Engineer: The target is an rRNA small subunit methyltransferase F RNA-binding PUA-like domain-containing protein from a candidate division WOR-3 bacterium: MVEKILKEIKNRFGIPEEVFTNWKLVLAGDLWIMSDEAYAFPIKNFSRRGIRLVRVYRDGYKLTTAGIQIFGKYATRNVLEISPEQVEDYLEGKDLFMNSSNVENGQVIVKCGDDYLGSGLYVNGKIKNQLPKGRRWY

The starting binder is a 118-residue nanobody: QVQLVESGGGLVQPGGSLRLSCVDSRSFFSGYIKNWYRQAPGKERELVAALLYGGTAKYADSVKGRFTISRDNAKNTVYLQMRDLKPEDTAVYYCNLYNALLKEDSPWGQGTQVTVSS

The two are predicted to dock like this:
Amino acid sequence: MVEKILKEIKNRFGIPEEVFTNWKLVLAGDLWIMSDEAYAFPIKNFSRRGIRLVRVYRDGYKLTTAGIQIFGKYATRNVLEISPEQVEDYLEGKDLFMNSSNVENGQVIVKCGDDYLGSGLYVNGKIKNQLPKGRRWY
Amino acid sequence: QVQLVESGGGLVQPGGSLRLSCVDSRSFFSGYIKNWYRQAPGKERELVAALLYGGTAKYADSVKGRFTISRDNAKNTVYLQMRDLKPEDTAVYYCNLYNALLKEDSPWGQGTQVTVSS
């Protein structure tokens, strides 16, 4: 099960499975990733042990925001650069428009410069915002 | 948990320079907006500088042109370069990390004292 999930992440984003070899992966509904130290102390609250890497749905897998912020730098496919102005719009919950991209429809990794932010849903030149509306940043 | 260590403060004459550092030893640093705050005695803590996603910097009006925020993601470090220091810059300086996408704040560290006096 874990191997299938990592293979699908590699197929979508080009993140090599090897980047995860120094981590402990735990499938508990969703796929969690944690350090050896965190794994050795099995407390019930997984968010205190590690991070949720992949959400597991009946019909697919989604790389999480936290997973993208840590591992997105290893991605070679379906990565979309946005401008600093677009970052503000994205954090406010607005959809973004792009003139061209080398990305396929579906989940994309959104970045600005060296900062990997999270995912978006790309459909024919538009990134649909999937963040909950709300809290102002800083 | 995020653990922040501020350093680089000290006593300096007016017009002098200091470079503050803040190190996060156990966090995924690139996912955070990096902030510097300061608190002078008897005053509220105030935002001095912020480094937003993508590298855009914002500053309080009182420090524009004199202070520069920067980062080194490989070292999990944020910097505040302070130039042309003035007595009103005297304060304890704190860094703070904010993940706007996960809605997480760092706890406050001990800070580093900056004293500007002749």

Where do they meet?

Analyst: The structures and binding changes here are all predictions, not measurements. Numbering runs sequentially along each chain, with no antibody scheme. Of the binder's three recognition loops, CDR1 rests Phe28 on the target's Ile51 and Ile70. CDR2 sets Tyr53 against a hydrophobic patch including Val87, Leu91 and Leu117, near the acidic Glu88 and Asp115. CDR3 reaches the same patch with Leu101 and also meets the target's tail at Arg135, Trp137 and Tyr138. This design is the reference until a mutant beats it.

Engineer: Does G54H in the binder weaken binding?

Analyst: Yes, it is predicted to weaken it greatly. Gly54 in CDR2 hydrogen-bonds through its backbone to the target's Asp115, while the mutant has no reliable bound position. Glycine lacks a side chain and allows unusual backbone angles, so histidine may crowd the target or distort the turn. Gly54 stays.

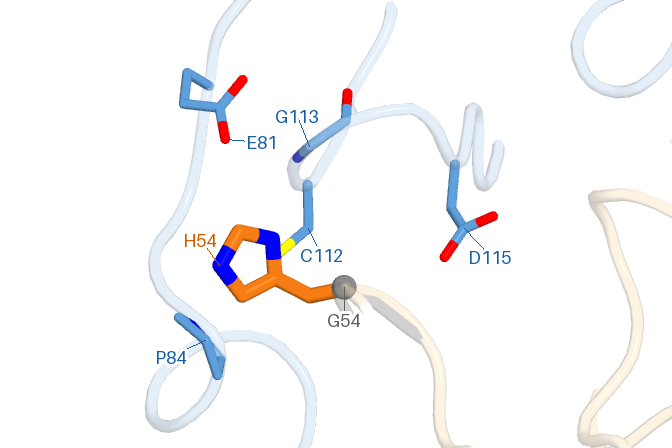
G54H overlaid on the reference pose, with the old residue gray, the new one orange and target residues, including Pro84, Cys112 and Asp115, blue. Each close-up shows one of several predicted models, with close polar atoms joined by dashes; the text follows the consensus of the predictions, so the two can differ.

Engineer: Is the G54L mutant predicted to bind more strongly?

Analyst: No, it appears to bind far more weakly, and it is set aside. With no convincing placement, the backbone bond to the target's Asp115 can no longer be assumed. Nonpolar leucine fares like the more polar histidine, which points to size or backbone shape as the likely problem.

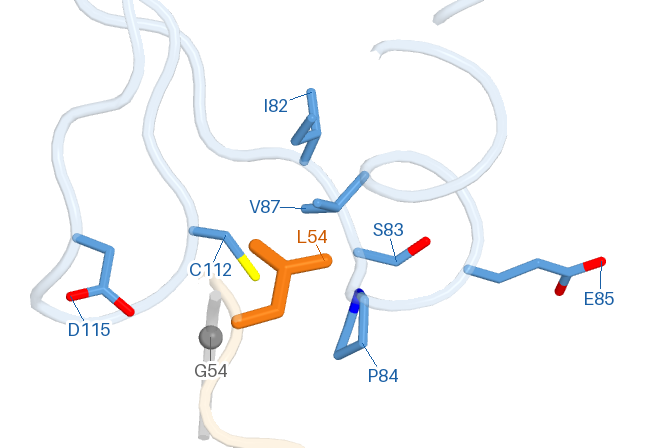
G54L overlaid on the reference pose, near the target's Pro84, Val87 and Asp115.

Engineer: How would binding shift if the binder took on K58F and Y98M?

Analyst: It would likely weaken sharply in the model, so neither is kept. In the reference, Lys58 in CDR2 forms a salt bridge with the target's Glu88. Tyr98 in CDR3 hydrogen-bonds to the target's Arg135 and lies against it, Trp137 and Tyr138. Phenylalanine has no charge and methionine no hydroxyl, so either mutation could be costly. The mutant's placement is uncertain, and their effects cannot be separated.

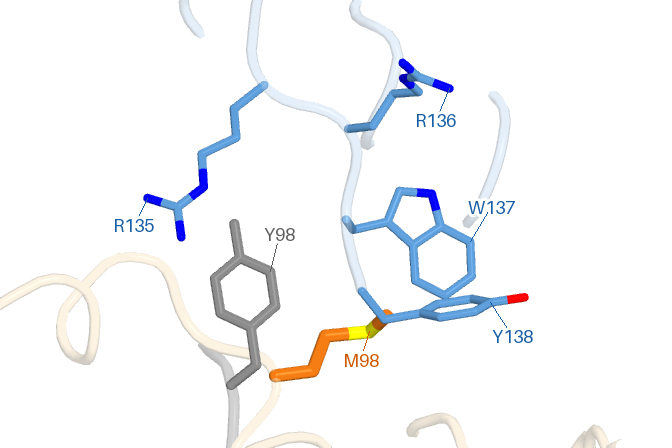
Y98M overlaid on the reference pose, beside the target's Arg135, Trp137 and Tyr138.

Engineer: Is A100V likely to hurt the interaction?

Analyst: No, the predicted interaction stays about the same. Ala100 in CDR3 touches the target's Leu91, whereas valine leans on Trp137. Trading one hydrophobic contact for another seems to bring no net gain, and the reference keeps alanine.

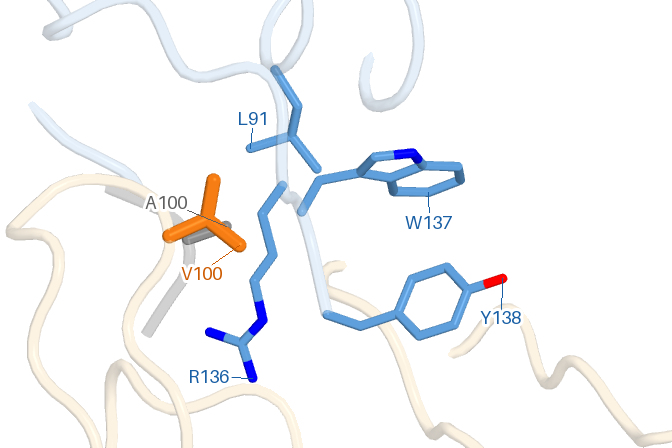
A100V with the target's Leu91 and Trp137.

Engineer: Would dropping L101W from the panel mean missing a better binder?

Analyst: Yes, keep it; it is predicted to bind far better. Leu101 in CDR3 sits among the target's Tyr90, Leu91, Leu117 and Leu131. Tryptophan gives up Leu91, retains the others and extends to Thr65, Val110, Gly118 and Ser119, with a hydrogen bond to the Ser119 backbone. Its broad ring probably fills this largely hydrophobic pocket more completely, and its ring NH offers a donor that leucine lacks.

Elsewhere, the binder's Phe28, Ser30 and Ile33 gain contacts with the target's Gln69, Asp115 and Leu91, respectively. This mutant becomes the reference.

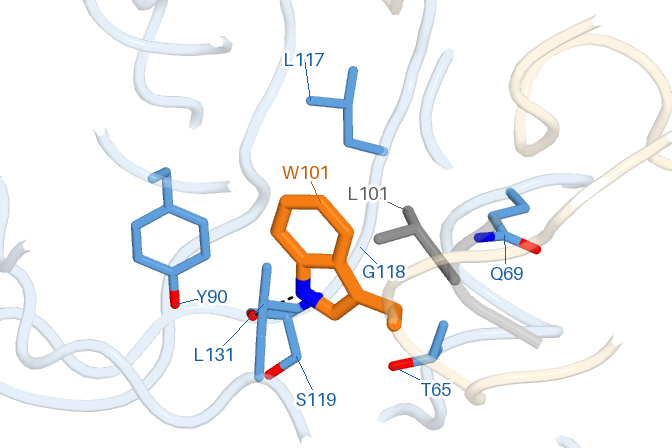
L101W among the target's Thr65, Tyr90, Leu117, Ser119 and Leu131.

Engineer: True or false: the I33D mutant would outperform the reference.

Analyst: False, it is expected to underperform badly. Ile33 in CDR1 rests against the target's Leu91 and Trp137, and with aspartate no dependable complex emerges. Burying a carboxylate against those nonpolar side chains would probably strip away its water without supplying a countercharge. Ile33 stays.

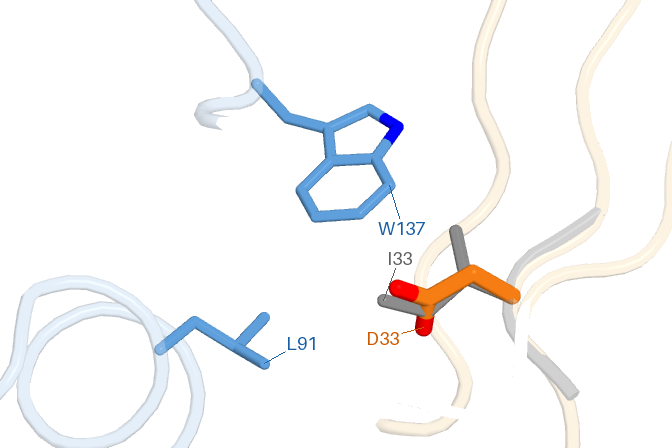
I33D overlaid on the reference pose, beside the target's Leu91 and Trp137.

Engineer: Does K103G weaken binding?

Analyst: No, it strengthens predicted binding. In the reference, Lys103 in CDR3 lies against the target's Pro132 and hydrogen-bonds to the backbone of Lys133. Glycine only grazes Pro132, so the contacts do not explain the gain. Removing a positive charge near the target's Lys133 and Arg135 might help, as might a freer backbone. K103G joins L101W in the reference.

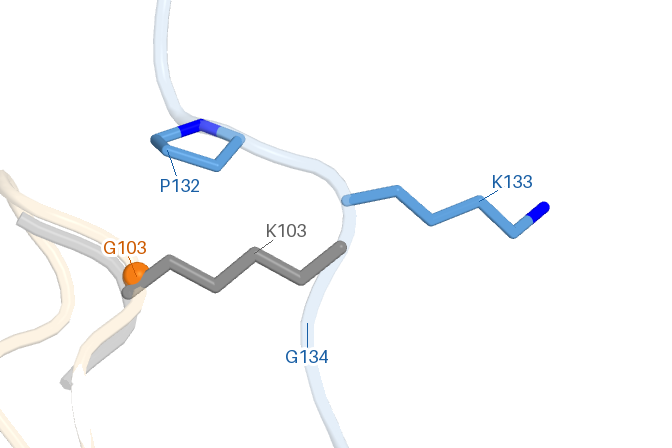
K103G beside the target's Pro132, Lys133 and Gly134.

Engineer: Is the I33Y mutant predicted to bind more strongly?

Analyst: No, it appears to bind much more weakly, so isoleucine remains. Where Ile33 fits against the target's Leu91 and Trp137, tyrosine leaves the binder without a trustworthy placement. Tyrosine is uncharged, so charge cannot be the only hazard here. Its long, rigid ring may simply not fit.

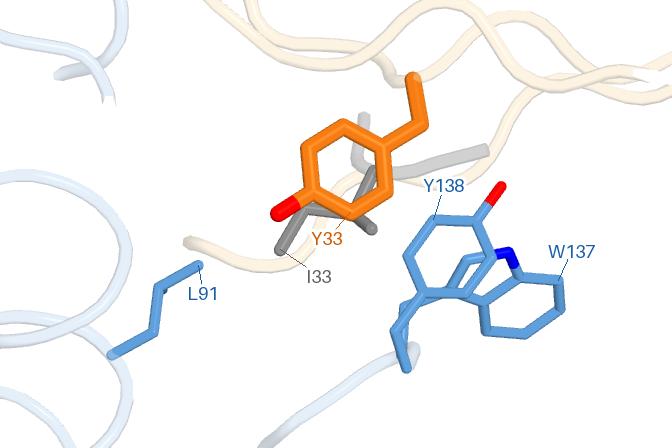
I33Y with the target's Leu91, Trp137 and Tyr138.

Engineer: How would binding shift with Y98K and S106T together?

Analyst: It would probably strengthen, according to the prediction. Both lie in CDR3. Tyr98 contacts the target's Arg135 and Trp137, while lysine keeps only Trp137, whose aromatic ring can suit a long, positively charged side chain. Neither serine nor threonine at 106 touches the target consistently.

The binder's Asn35 now directs its hydrogen bond to the backbone of Trp137, and both Asn35 and Ala50 gain contact with the target's Tyr138. The binder's Ile33 loses Trp137, and its Tyr37 loses a hydrogen bond to Arg135. The target's tail may be settling more favorably, but neither mutation can take the credit alone. Both enter the reference.

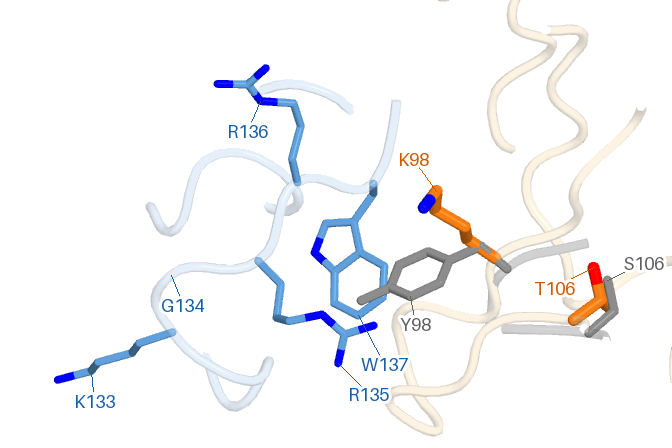
Y98K and S106T with the target's Lys133 through Trp137.

Engineer: Is combining A50L with L52Y likely to hurt the interaction?

Analyst: Yes, the modelled interaction suffers greatly. In CDR2, Ala50 and Leu52 both meet the target's Tyr138, and Leu52 also meets Glu88. Leucine at 50 finds no lasting contact, and tyrosine at 52 merely brushes Glu88, Leu91 and Asp115.

The binder's Asn35, Lys58 and Ala100 also lose their respective contacts with the Trp137 backbone, Tyr138 and Leu131. New ones from its Ser27, Ser30 and Asn73 to Ile70, Gln69 and Asp115 apparently fail to compensate. The combined bulk may displace the target's tail. Neither mutation is kept.

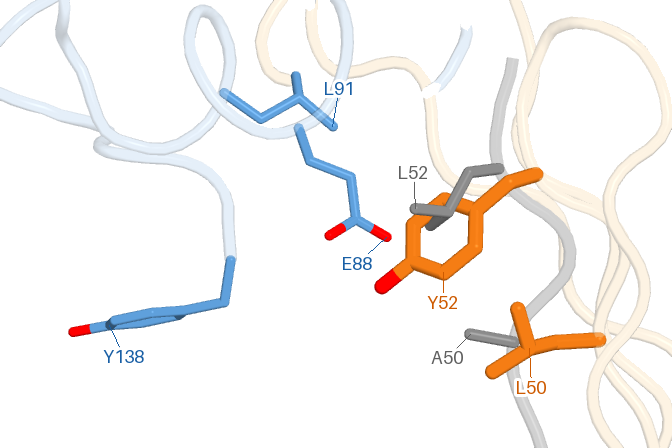
A50L and L52Y near the target's Glu88, Leu91 and Tyr138.

Engineer: Would leaving out F28N mean missing a better binder?

Analyst: No, it is expected to bind about the same. Phe28 in CDR1 covers the target's Ile51, Ala66 and Ile70. Asparagine keeps Ile70 and hydrogen-bonds to Gln69. The binder's Ser30 also gains a bond to the Gln69 backbone, while its Ser27 picks up Ile70 and its Ile33 regains Trp137. These gains plausibly offset the lost ring. The reference retains Phe28.

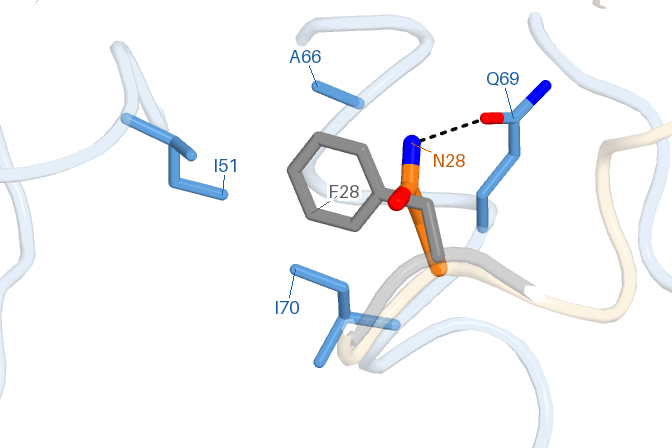
F28N with the target's Ile51, Ala66, Gln69 and Ile70.

Engineer: True or false: the G31L mutant would outperform the reference.

Analyst: False, it is predicted to underperform. Gly31 in CDR1 only skims the target's Gln69 and Tyr116. Leucine makes fuller contact with Gln69, and the binder's Leu102 gains Ala66 and Gln69. Added contacts do not explain a decline, though the loop may rely on glycine's flexibility. Gly31 stays.

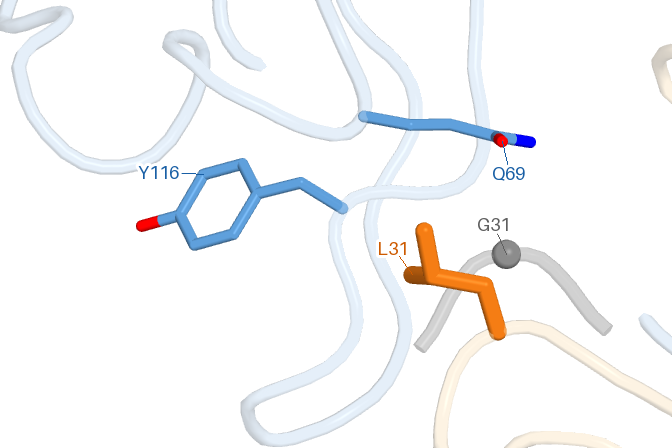
G31L beside the target's Gln69 and Tyr116.

Engineer: Do G54K and G55H together weaken binding?

Analyst: Yes, predicted binding falls steeply. In CDR2, Gly54 bonds to the target's Asp115 and Gly55 lightly touches it, but the mutant cannot be placed with confidence. Lysine could in principle pair with that aspartate, so the result again suggests a problem of space or turn geometry, although His55 may share the blame. Both glycines remain.

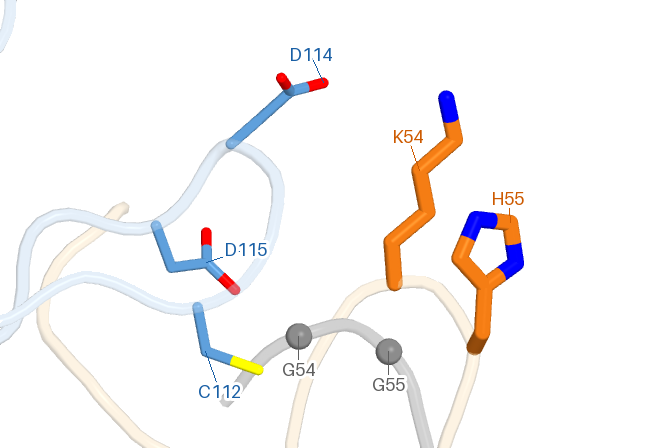
G54K and G55H overlaid on the reference pose, near the target's Cys112, Asp114 and Asp115.

Engineer: Is the I33V mutant predicted to bind more strongly?

Analyst: No, it appears comparable, and the reference stands. Ile33 touches the target's Leu91, whereas valine touches Trp137. The binder's Tyr53 picks up Leu91, and its Ser30 picks up Asp115. Unlike aspartate and tyrosine, valine preserves a compact, branched hydrocarbon, which is probably what this space requires.

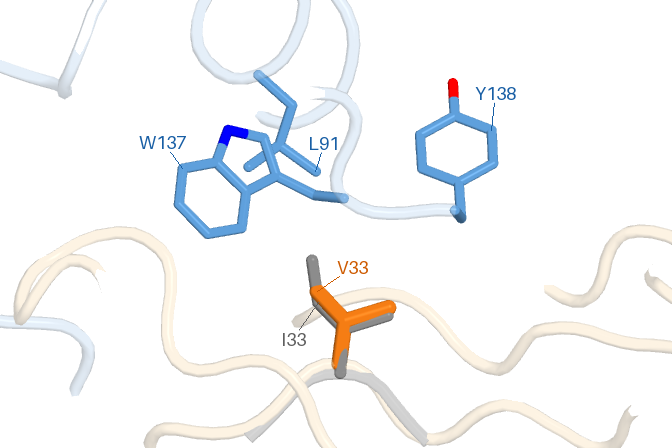
I33V with the target's Leu91, Trp137 and Tyr138.

Engineer: How would binding shift if the binder took on G54D?

Analyst: It is expected to weaken drastically, so glycine stays. The backbone bond to the target's Asp115 gives way to an unresolved binding position. Repulsion between the aspartates could contribute, but histidine and leucine also fare badly here. The explanation that best covers them all is a need for glycine's small size or backbone freedom.

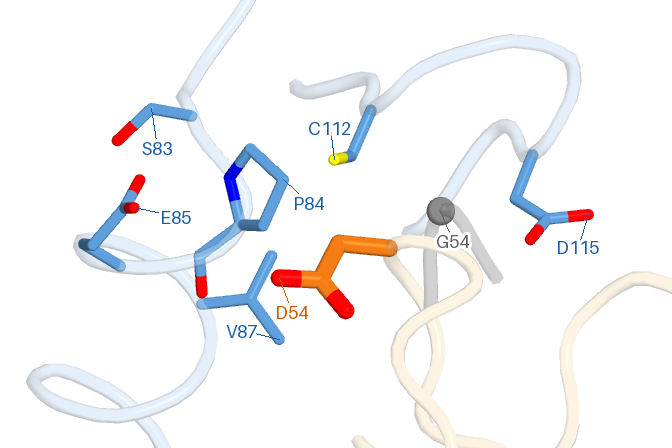
G54D overlaid on the reference pose, near the target's Pro84, Glu85 and Asp115.

Engineer: Which design comes out best overall?

Analyst: The one carrying Y98K, L101W, K103G and S106T. It has a confidently modelled interface and is predicted to bind far better than the start. Its sequence is: QVQLVESGGGLVQPGGSLRLSCVDSRSFFSGYIKNWYRQAPGKERELVAALLYGGTAKYADSVKGRFTISRDNAKNTVYLQMRDLKPEDTAVYYCNLKNAWLGEDTPWGQGTQVTVSS

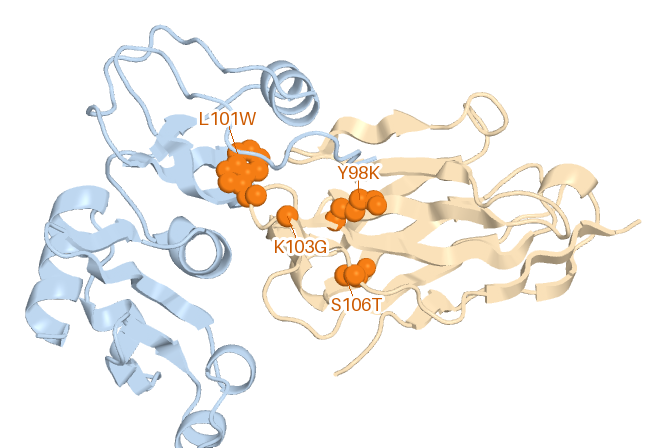
The final complex, with the target pale blue, the binder pale orange and the side chains that differ from the start as orange spheres.

Engineer: What does this target want from a binder?

Analyst: The predictions most clearly favor tryptophan at binder position 101, filling the pocket around the target's Tyr90, Leu117 and Leu131 and bonding to the Ser119 backbone. They also favor glycine at 54 against Asp115, isoleucine or valine at 33 near Leu91 and Trp137, and glycine over lysine at 103. Lys98 and Thr106 are supported only as a pair. Position 28 accepts phenylalanine or asparagine, and 100 accepts alanine or valine, at least in the starting design.

In the final model, the binder's Asn35, Leu47, Ala50 and Leu52 cradle the target's Tyr138, its Tyr53 covers Val87 and Leu117, and its Asn99 bonds to Gln69. Salt bridges join the binder's Lys58, Arg71 and Asp105 to the target's Glu88, Asp115 and Arg135, respectively, though no mutant isolates their value.

The predictions argue against replacing Gly54, putting an acid or a large ring at 33, placing leucine at 31, enlarging 50 and 52 together, or combining K58F with Y98M. They favor extra bulk at 101, where the target has room for it, and compact residues where the fit already appears close.